Mutating an antibody Fv against a bacterial ArsR-type protein

The target is a bacterial HTH arsR-type domain-containing protein, with this sequence: MDGDLFKAIGDATRRTILDELTEKDGQTLFEICGRLTMKHGSTSSRQAISQHLAMLEQAGLVRTRRQGRYKFHHIDTSPLRSIVERWPIDREEPNP

The starting binder is an antibody Fv: VH: QVQLQQSGAELVRPGASVTLSCKASGYSLIDLILHWVKQTPVHGLEWIGTIDIEEDIEAYNQKFKGKAILTAGKSSSTAYMELRSLTSEDSAVYYCTGFDFVHIYWGQGTLVTVSA VL: DVVMTQTPLSLPVSLGDQASISCRSSQSLVHSNDLTFLHWYLQKPGQSPNLLIYKVSNRASGVPDRFSGSGSGTDFTLKISRVEAEDLGVYFCSQIGELSITFGGGTKLEIK

Predicted complex (target, then binder):
Amino acid sequence: MDGDLFKAIGDATRRTILDELTEKDGQTLFEICGRLTMKHGSTSSRQAISQHLAMLEQAGLVRTRRQGRYKFHHIDTSPLRSIVERWPIDREEPNP
Amino acid sequence: QVQLQQSGAELVRPGASVTLSCKASGYSLIDLILHWVKQTPVHGLEWIGTIDIEEDIEAYNQKFKGKAILTAGKSSSTAYMELRSLTSEDSAVYYCTGFDFVHIYWGQGTLVTVSA
Amino acid sequence: DVVMTQTPLSLPVSLGDQASISCRSSQSLVHSNDLTFLHWYLQKPGQSPNLLIYKVSNRASGVPDRFSGSGSGTDFTLKISRVEAEDLGVYFCSQIGELSITFGGGTKLEIK
Repeated sequence: MDGDLFKAIGDATRRTILDELTEKDGQTLFEICGRLTMKHGSTSSRQAISQHLAMLEQAGLVRTRRQGRYKFHHIDTSPLRSIVERWPIDREEPNP
Repeated sequence: QVQLQQSGAELVRPGASVTLSCKASGYSLIDLILHWVKQTPVHGLEWIGTIDIEEDIEAYNQKFKGKAILTAGKSSSTAYMELRSLTSEDSAVYYCTGFDFVHIYWGQGTLVTVSA
Repeated sequence: DVVMTQTPLSLPVSLGDQASISCRSSQSLVHSNDLTFLHWYLQKPGQSPNLLIYKVSNRASGVPDRFSGSGSGTDFTLKISRVEAEDLGVYFCSQIGELSITFGGGTKLEIK
């Protein structure tokens, strides 16, 4: 579990995908490929980007939903909570 | 070098069916969004349908639903279009074209002639 | 369901003239998702369409700089600064959507 999360965020393309999904959640592979190509100059193949999305999904950072014939990819940052809980940014006491 | 190689010209009778093929070489078919296009002098270039093997999706122009059936063989790197219940209005040049967000690839076209 | 409307249908020219071809879409090609896959083709008799301009304004490999593309939103233009004999033929605009490709009706560039 922990290795999957760190591996998933360790790649620049996968971080760029997460950034794009943060800007607009719920994208198809077509939309993600288009944004990576036009905004970021990506030369990655569709299969390579699909593999990146699968790795992000395996790490829990992306969830998919089908609506009609389309598959939409949604960002889920909840797994990143384990990092902040393990290494807190600011030690503020939570209200019990 | 990426090539889309289409099957040869067809001379067929009304009421028959025909299957046209489009083979990708130098590239994986799974990396292409593949469109089929009809060209006639009267209507110009008309979109028939689209197949996306990676996403397991097919879409059709409503005009061609029931007329055209799109399939693909991943291992053979070949896309297929079946045209059913042919009439003289189906006589045309048919193209396959593939899009990978970087380049657009066109097959050479397949002439279908429907003649009694 | 994007409809592409291309004008004029016929464009008679003399060699050396400037030519301009318009293509309009029924929906904004830029607004909906930052993606604009609007392309221009030249088709000569007996040939498949040859790509001239991709993504609105980028010349394909080997295309002379007398060809230029421009536009945004719903209005797009192909210009030829000085028409040569090899430029004669039928020009098409197209857009690539998520699960479709649609085309303008074509413009025949011909000698008057």

Binder residues are marked HC (heavy chain) or LC (light chain), and unmarked residues belong to the target. Numbering is sequential along each chain and follows no antibody scheme. Every structure and effect on binding here is computed, and none is measured.

The site is largely helical. L29, F30, C33, G34 and M38 offer a nonpolar surface, with the charged R46 and the polar Q47 and S50 nearby, while R69 and Y70 lie where a loop meets a strand. At the start, the heavy chain meets R46 and R69, the light chain reaches R35, M38 and Y70, and both touch F30.

The first design pairs HC D31->N in CDR-H1 with HC E54->Q in CDR-H2, and predicted affinity rises. Each mutation turns an acid into a neutral amide. HC N31 keeps the hydrogen bond to the Q47 backbone. HC Q54 still hydrogen-bonds to S50, but shifts its packing from S50 to R46 and Q47 and adds a bond to the R46 backbone. Elsewhere, LC L35 gains contact with R35. Neither mutation can be credited alone, and both are carried forward.

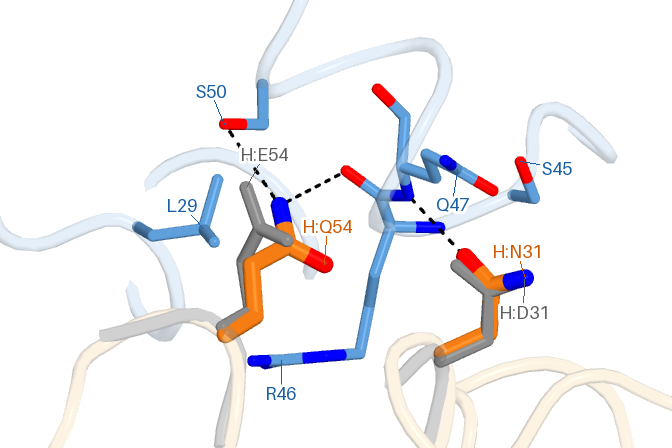
HC E54->Q and HC D31->N near target R46, Q47 and S50, with old side chains gray, new ones orange and target residues blue. Throughout, dashed lines are the polar contacts of just the one model drawn; some don't hold up in repeat predictions, and the text doesn't count them.

HC I57->V, in CDR-H2, leaves the Fv an equally good binder in the prediction. Isoleucine rests against R69, whereas valine, one carbon smaller, hardly reaches it, and the hydrogen bond from the HC E58 backbone to R69 disappears. These contacts seem to contribute little. HC I57 stays.

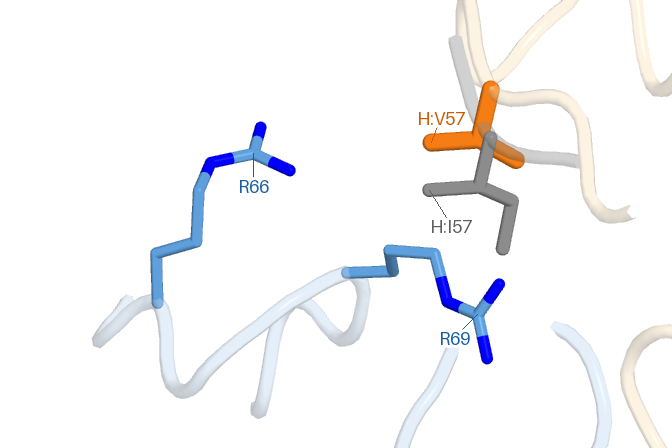
HC I57->V beside target R66 and R69.

Predicted binding with HC V102->Q improves. The valine, in CDR-H3, has no consistent contact with the target, while glutamine hydrogen-bonds to the backbone of S42 in a target loop. The longer, polar side chain probably helps by reaching a partner that valine cannot use. This mutation joins the best design so far.

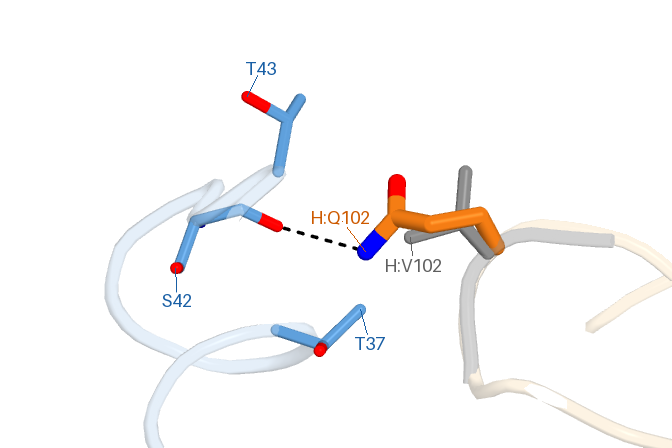
HC V102->Q with target T37, S42 and T43.

Relative to the best design so far, HC F101->Y makes the Fv a far poorer predicted binder. This CDR-H3 phenylalanine lies against F30, C33, G34, T37 and R46. Tyrosine keeps F30, C33 and R46, even hydrogen-bonding to the arginine, but loses G34 and T37. HC Q54 also gains packing with S50, and LC L35 leaves R35. The added hydroxyl may disturb a snug fit at a cost that the new bond cannot repay. Phenylalanine is retained.

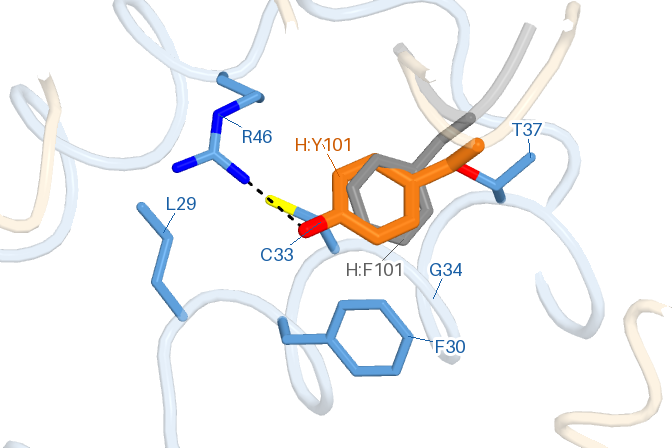
HC F101->Y among target F30, C33, G34, T37 and R46.

The binder is next modified through HC D52->Y in CDR-H2, and its predicted affinity falls steeply. Aspartate forms a salt bridge with R46, which a bulky, neutral tyrosine cannot do. Lost charge pairing and crowding are both plausible causes, but the variant cannot be placed reliably on the target, so its contacts are unknown. HC D52 stays.

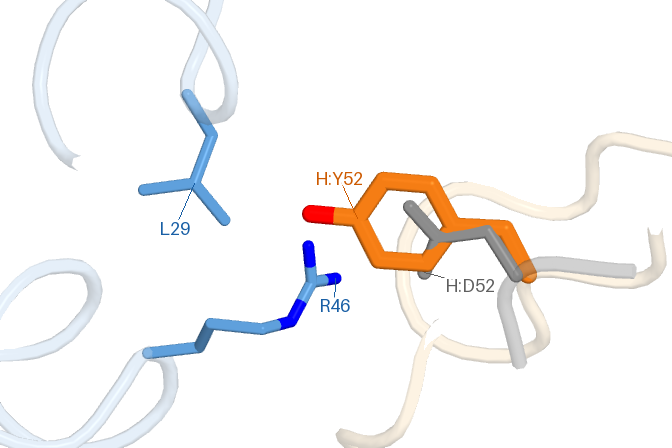
HC D52->Y, overlaid on the earlier design's pose, with target L29 and R46.

Together, HC I57->D and HC F101->S leave a much weaker predicted binder. HC D57 gives up the packing against R69, and HC S101 only grazes C33 and R46 where the ring made broad contact. HC Q54 loses its hold on R46 and HC Q102 its bond to S42, though they gain packing with S50 and T37, respectively. Losing the ring is a likely cause, given the tyrosine result, but this design cannot separate the two mutations. Neither is kept.

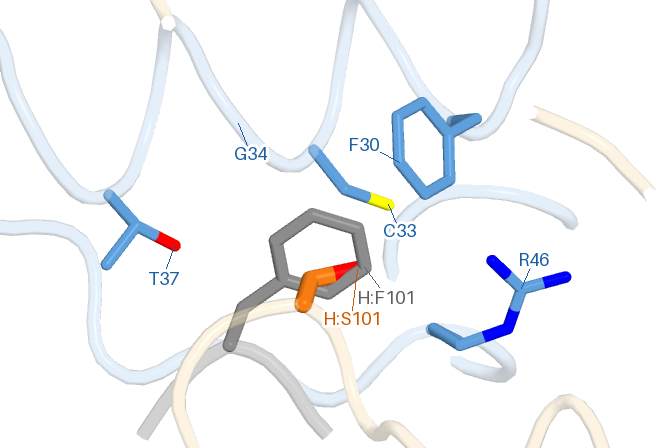
HC F101->S among target F30, C33, G34, T37 and R46.

Modelled binding with HC N31->D and LC D34->T holds. The restored HC D31 lacks the asparagine's hydrogen bond to the Q47 backbone, and LC T34, in CDR-L1, gives up the salt bridge to R35. Neither interaction appears essential, although the effects are seen only in combination. A salt bridge in a structure need not be an important one. The best design so far is unchanged.

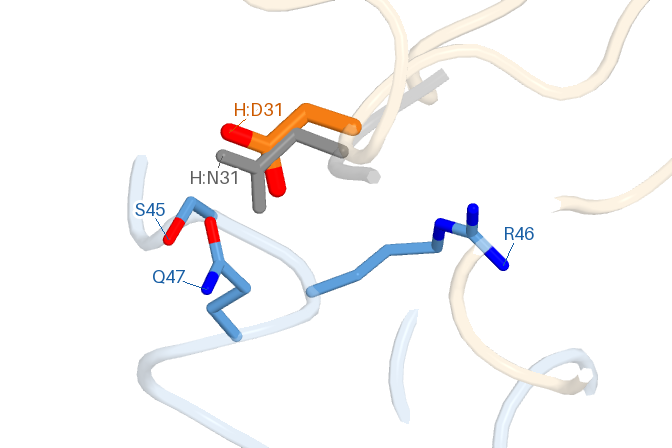
HC N31->D beside target S45, R46 and Q47.

Compared with the best design so far, HC I33->T in CDR-H1 gives a poorer predicted binder. Isoleucine sits against F30 and R46, while the smaller, polar threonine loses F30 and scarcely meets R46. HC Q54 and HC F101 also lose their contacts with R46, suggesting that isoleucine helps organize the packing around it. New backbone hydrogen bonds from HC E55 and HC D56 to R66, and HC Q54 packing against S50, do not make up the difference. HC I33 stays.

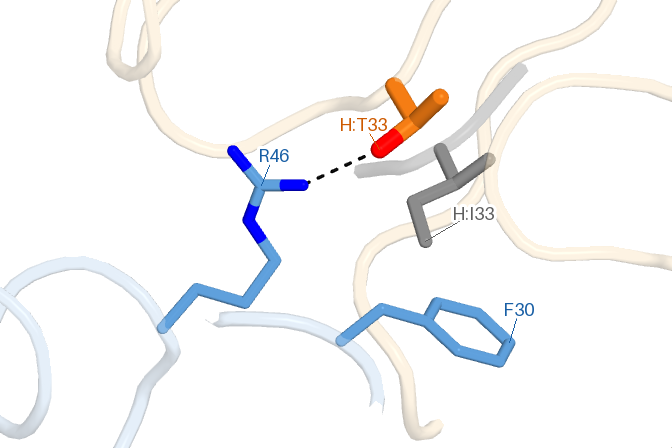
HC I33->T with target F30 and R46.

With the binder modified through LC T36->V in CDR-L1, computed affinity holds steady. Threonine only brushes M38, and valine, which has a methyl in place of the hydroxyl, makes no lasting target contact. There seems to be little interaction to change, and the mutation is set aside.

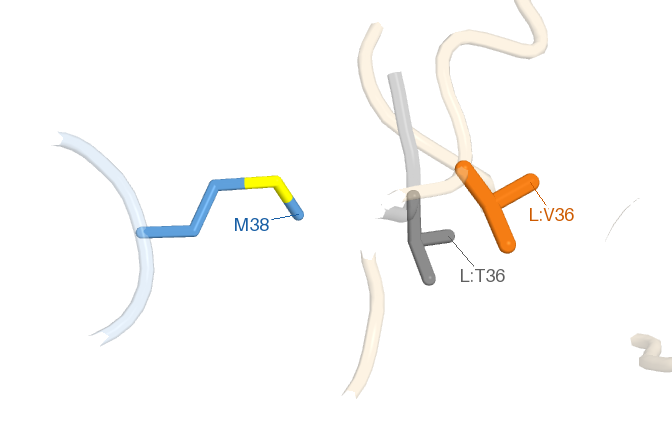
LC T36->V near target M38.

HC Q54->T leaves the Fv a weaker binder in the prediction. Glutamine lies along R46 and Q47 and hydrogen-bonds to S50 and the R46 backbone. Threonine makes only glancing contact with L29, R46 and S50. It is still polar, but probably too short to fill this space, and it is not adopted.

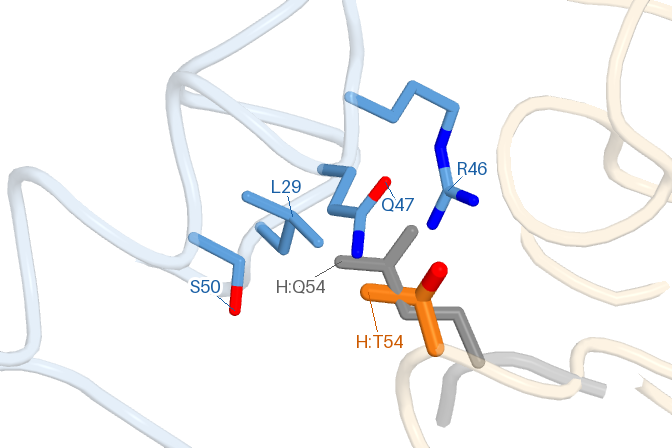
HC Q54->T with target L29, R46, Q47 and S50.

Predicted binding with HC I57->V, now tried with HC Q102 present, holds. This time valine rests against R69 as isoleucine does. The outcome is similar whether or not valine keeps that contact, which suggests that the extra carbon matters little. HC I57 remains.

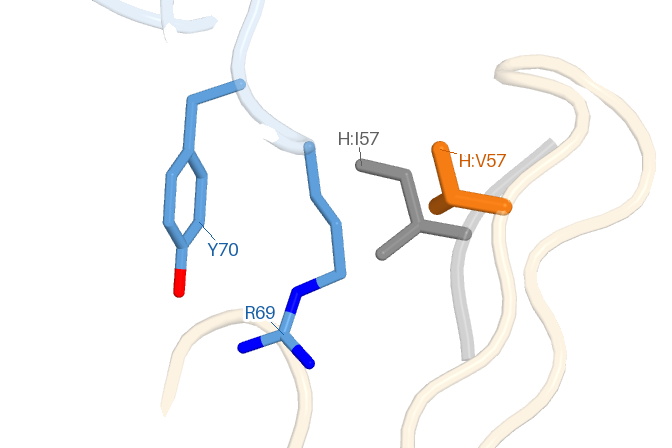
HC I57->V beside target R69 and Y70.

Relative to the best design so far, HC I30->L in CDR-H1 gives an equivalent predicted binder. Both isomers merely skim R46 and Q47. Elsewhere, LC N33 gains contact with E31 and LC L99 with R69, while HC Q54 loses R46 and LC L35 loses R35. These shifts may cancel or may simply be minor. The mutation is not kept.

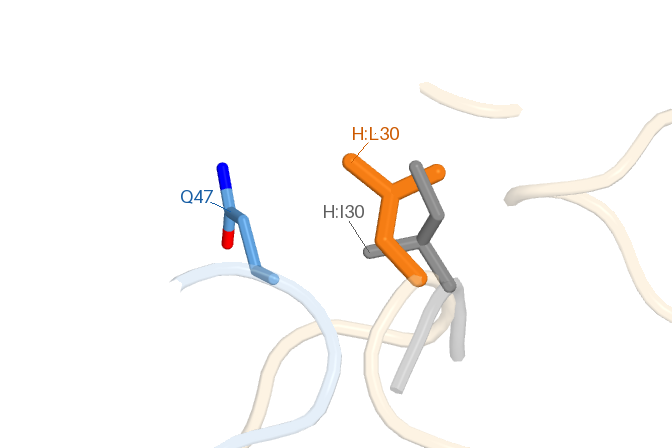
HC I30->L near target Q47.

The binder is modified through LC S32->T in CDR-L1, and its expected affinity stays about level. Serine lightly touches K24, and threonine just as lightly touches E31 and R35, so the added methyl appears to find no useful surface. LC L99 picks up R69 without evident benefit. LC S32 stays.

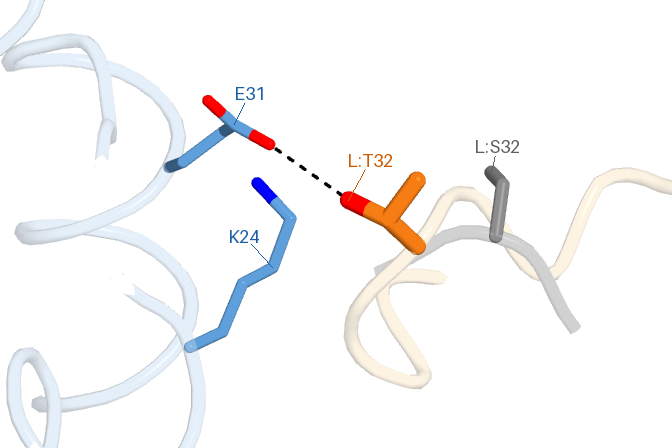
LC S32->T with target K24 and E31.

HC Q54->E leaves an equally good predicted binder. Glutamate hydrogen-bonds to S50 and rests against it, giving up glutamine's contacts with R46 and Q47. The two residues are similar in size, so reach may matter more here than charge or the bond to the R46 backbone. This also cautions against crediting the first design's gain to HC E54->Q alone. Glutamine is kept.

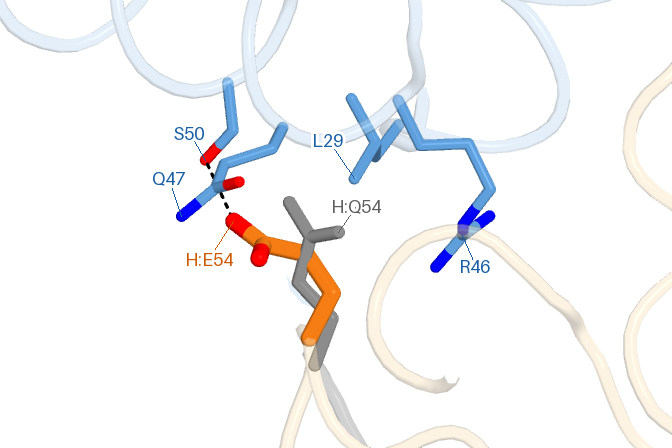
HC Q54->E with target L29, R46, Q47 and S50.

Predicted binding with HC Q54->L improves greatly. Leucine forfeits glutamine's hydrogen bonds but keeps the packing with R46 and Q47 and extends it to L29 and S50. LC L99 also gains R69, and LC F37 loses M38. A likely reading is that this position rewards filling space: threonine falls short, glutamine and glutamate reach but bring polar groups that are costly to remove from water, and leucine supplies nonpolar bulk. The mutation is carried forward.

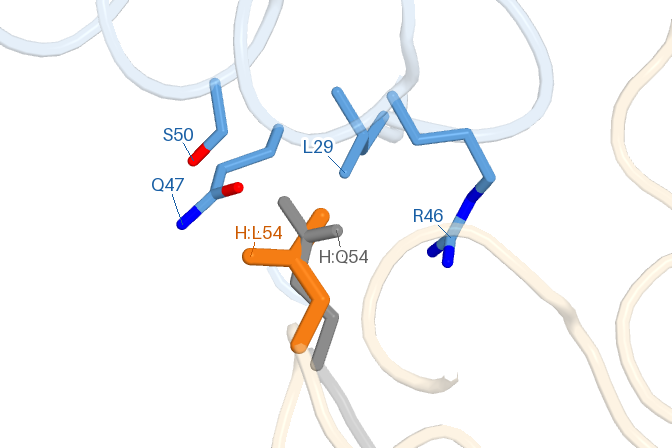
HC Q54->L with target L29, R46, Q47 and S50.

The best design overall combines HC D31->N, HC E54->L and HC V102->Q. It is predicted to bind far better than the start, and its interface is modelled with confidence. Its sequence is: VH: QVQLQQSGAELVRPGASVTLSCKASGYSLINLILHWVKQTPVHGLEWIGTIDILEDIEAYNQKFKGKAILTAGKSSSTAYMELRSLTSEDSAVYYCTGFDFQHIYWGQGTLVTVSA VL: DVVMTQTPLSLPVSLGDQASISCRSSQSLVHSNDLTFLHWYLQKPGQSPNLLIYKVSNRASGVPDRFSGSGSGTDFTLKISRVEAEDLGVYFCSQIGELSITFGGGTKLEIK

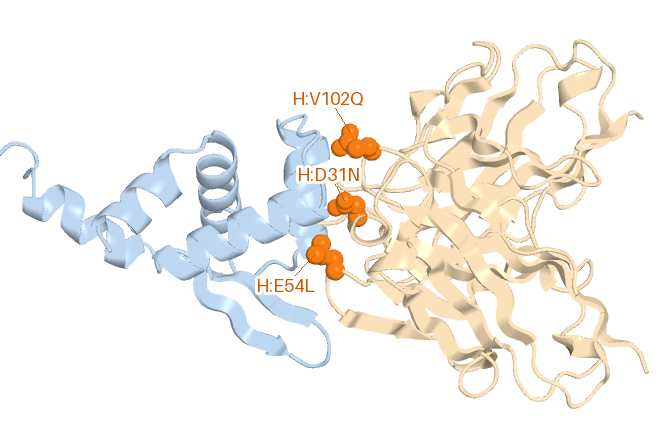
The whole final complex, with the target pale blue, the binder pale orange and side chains that differ from the start as orange spheres.

For this target, the predictions favor close nonpolar packing around R46 and the neighboring L29 and F30, together with a partner for the arginine's charge. That means aspartate at HC 52, isoleucine at HC 33, leucine at HC 54 and phenylalanine at HC 101. They also favor glutamine at HC 102 to reach the S42 backbone. HC N31 bonds to the R46 and Q47 backbone in the final model, though its separate value is unresolved. LC L35, LC F37, LC K55, LC E98 and LC L99 cover the surface around F30, M38 and Y70, but their importance is untested.

The predictions tolerate conservative changes at HC 30, HC 57, LC 32 and LC 36 without rewarding them. They disfavor a short, polar threonine at HC 33 or HC 54, tyrosine in place of the HC 52 acid, and adding a hydroxyl to the HC 101 ring or, probably, removing that ring.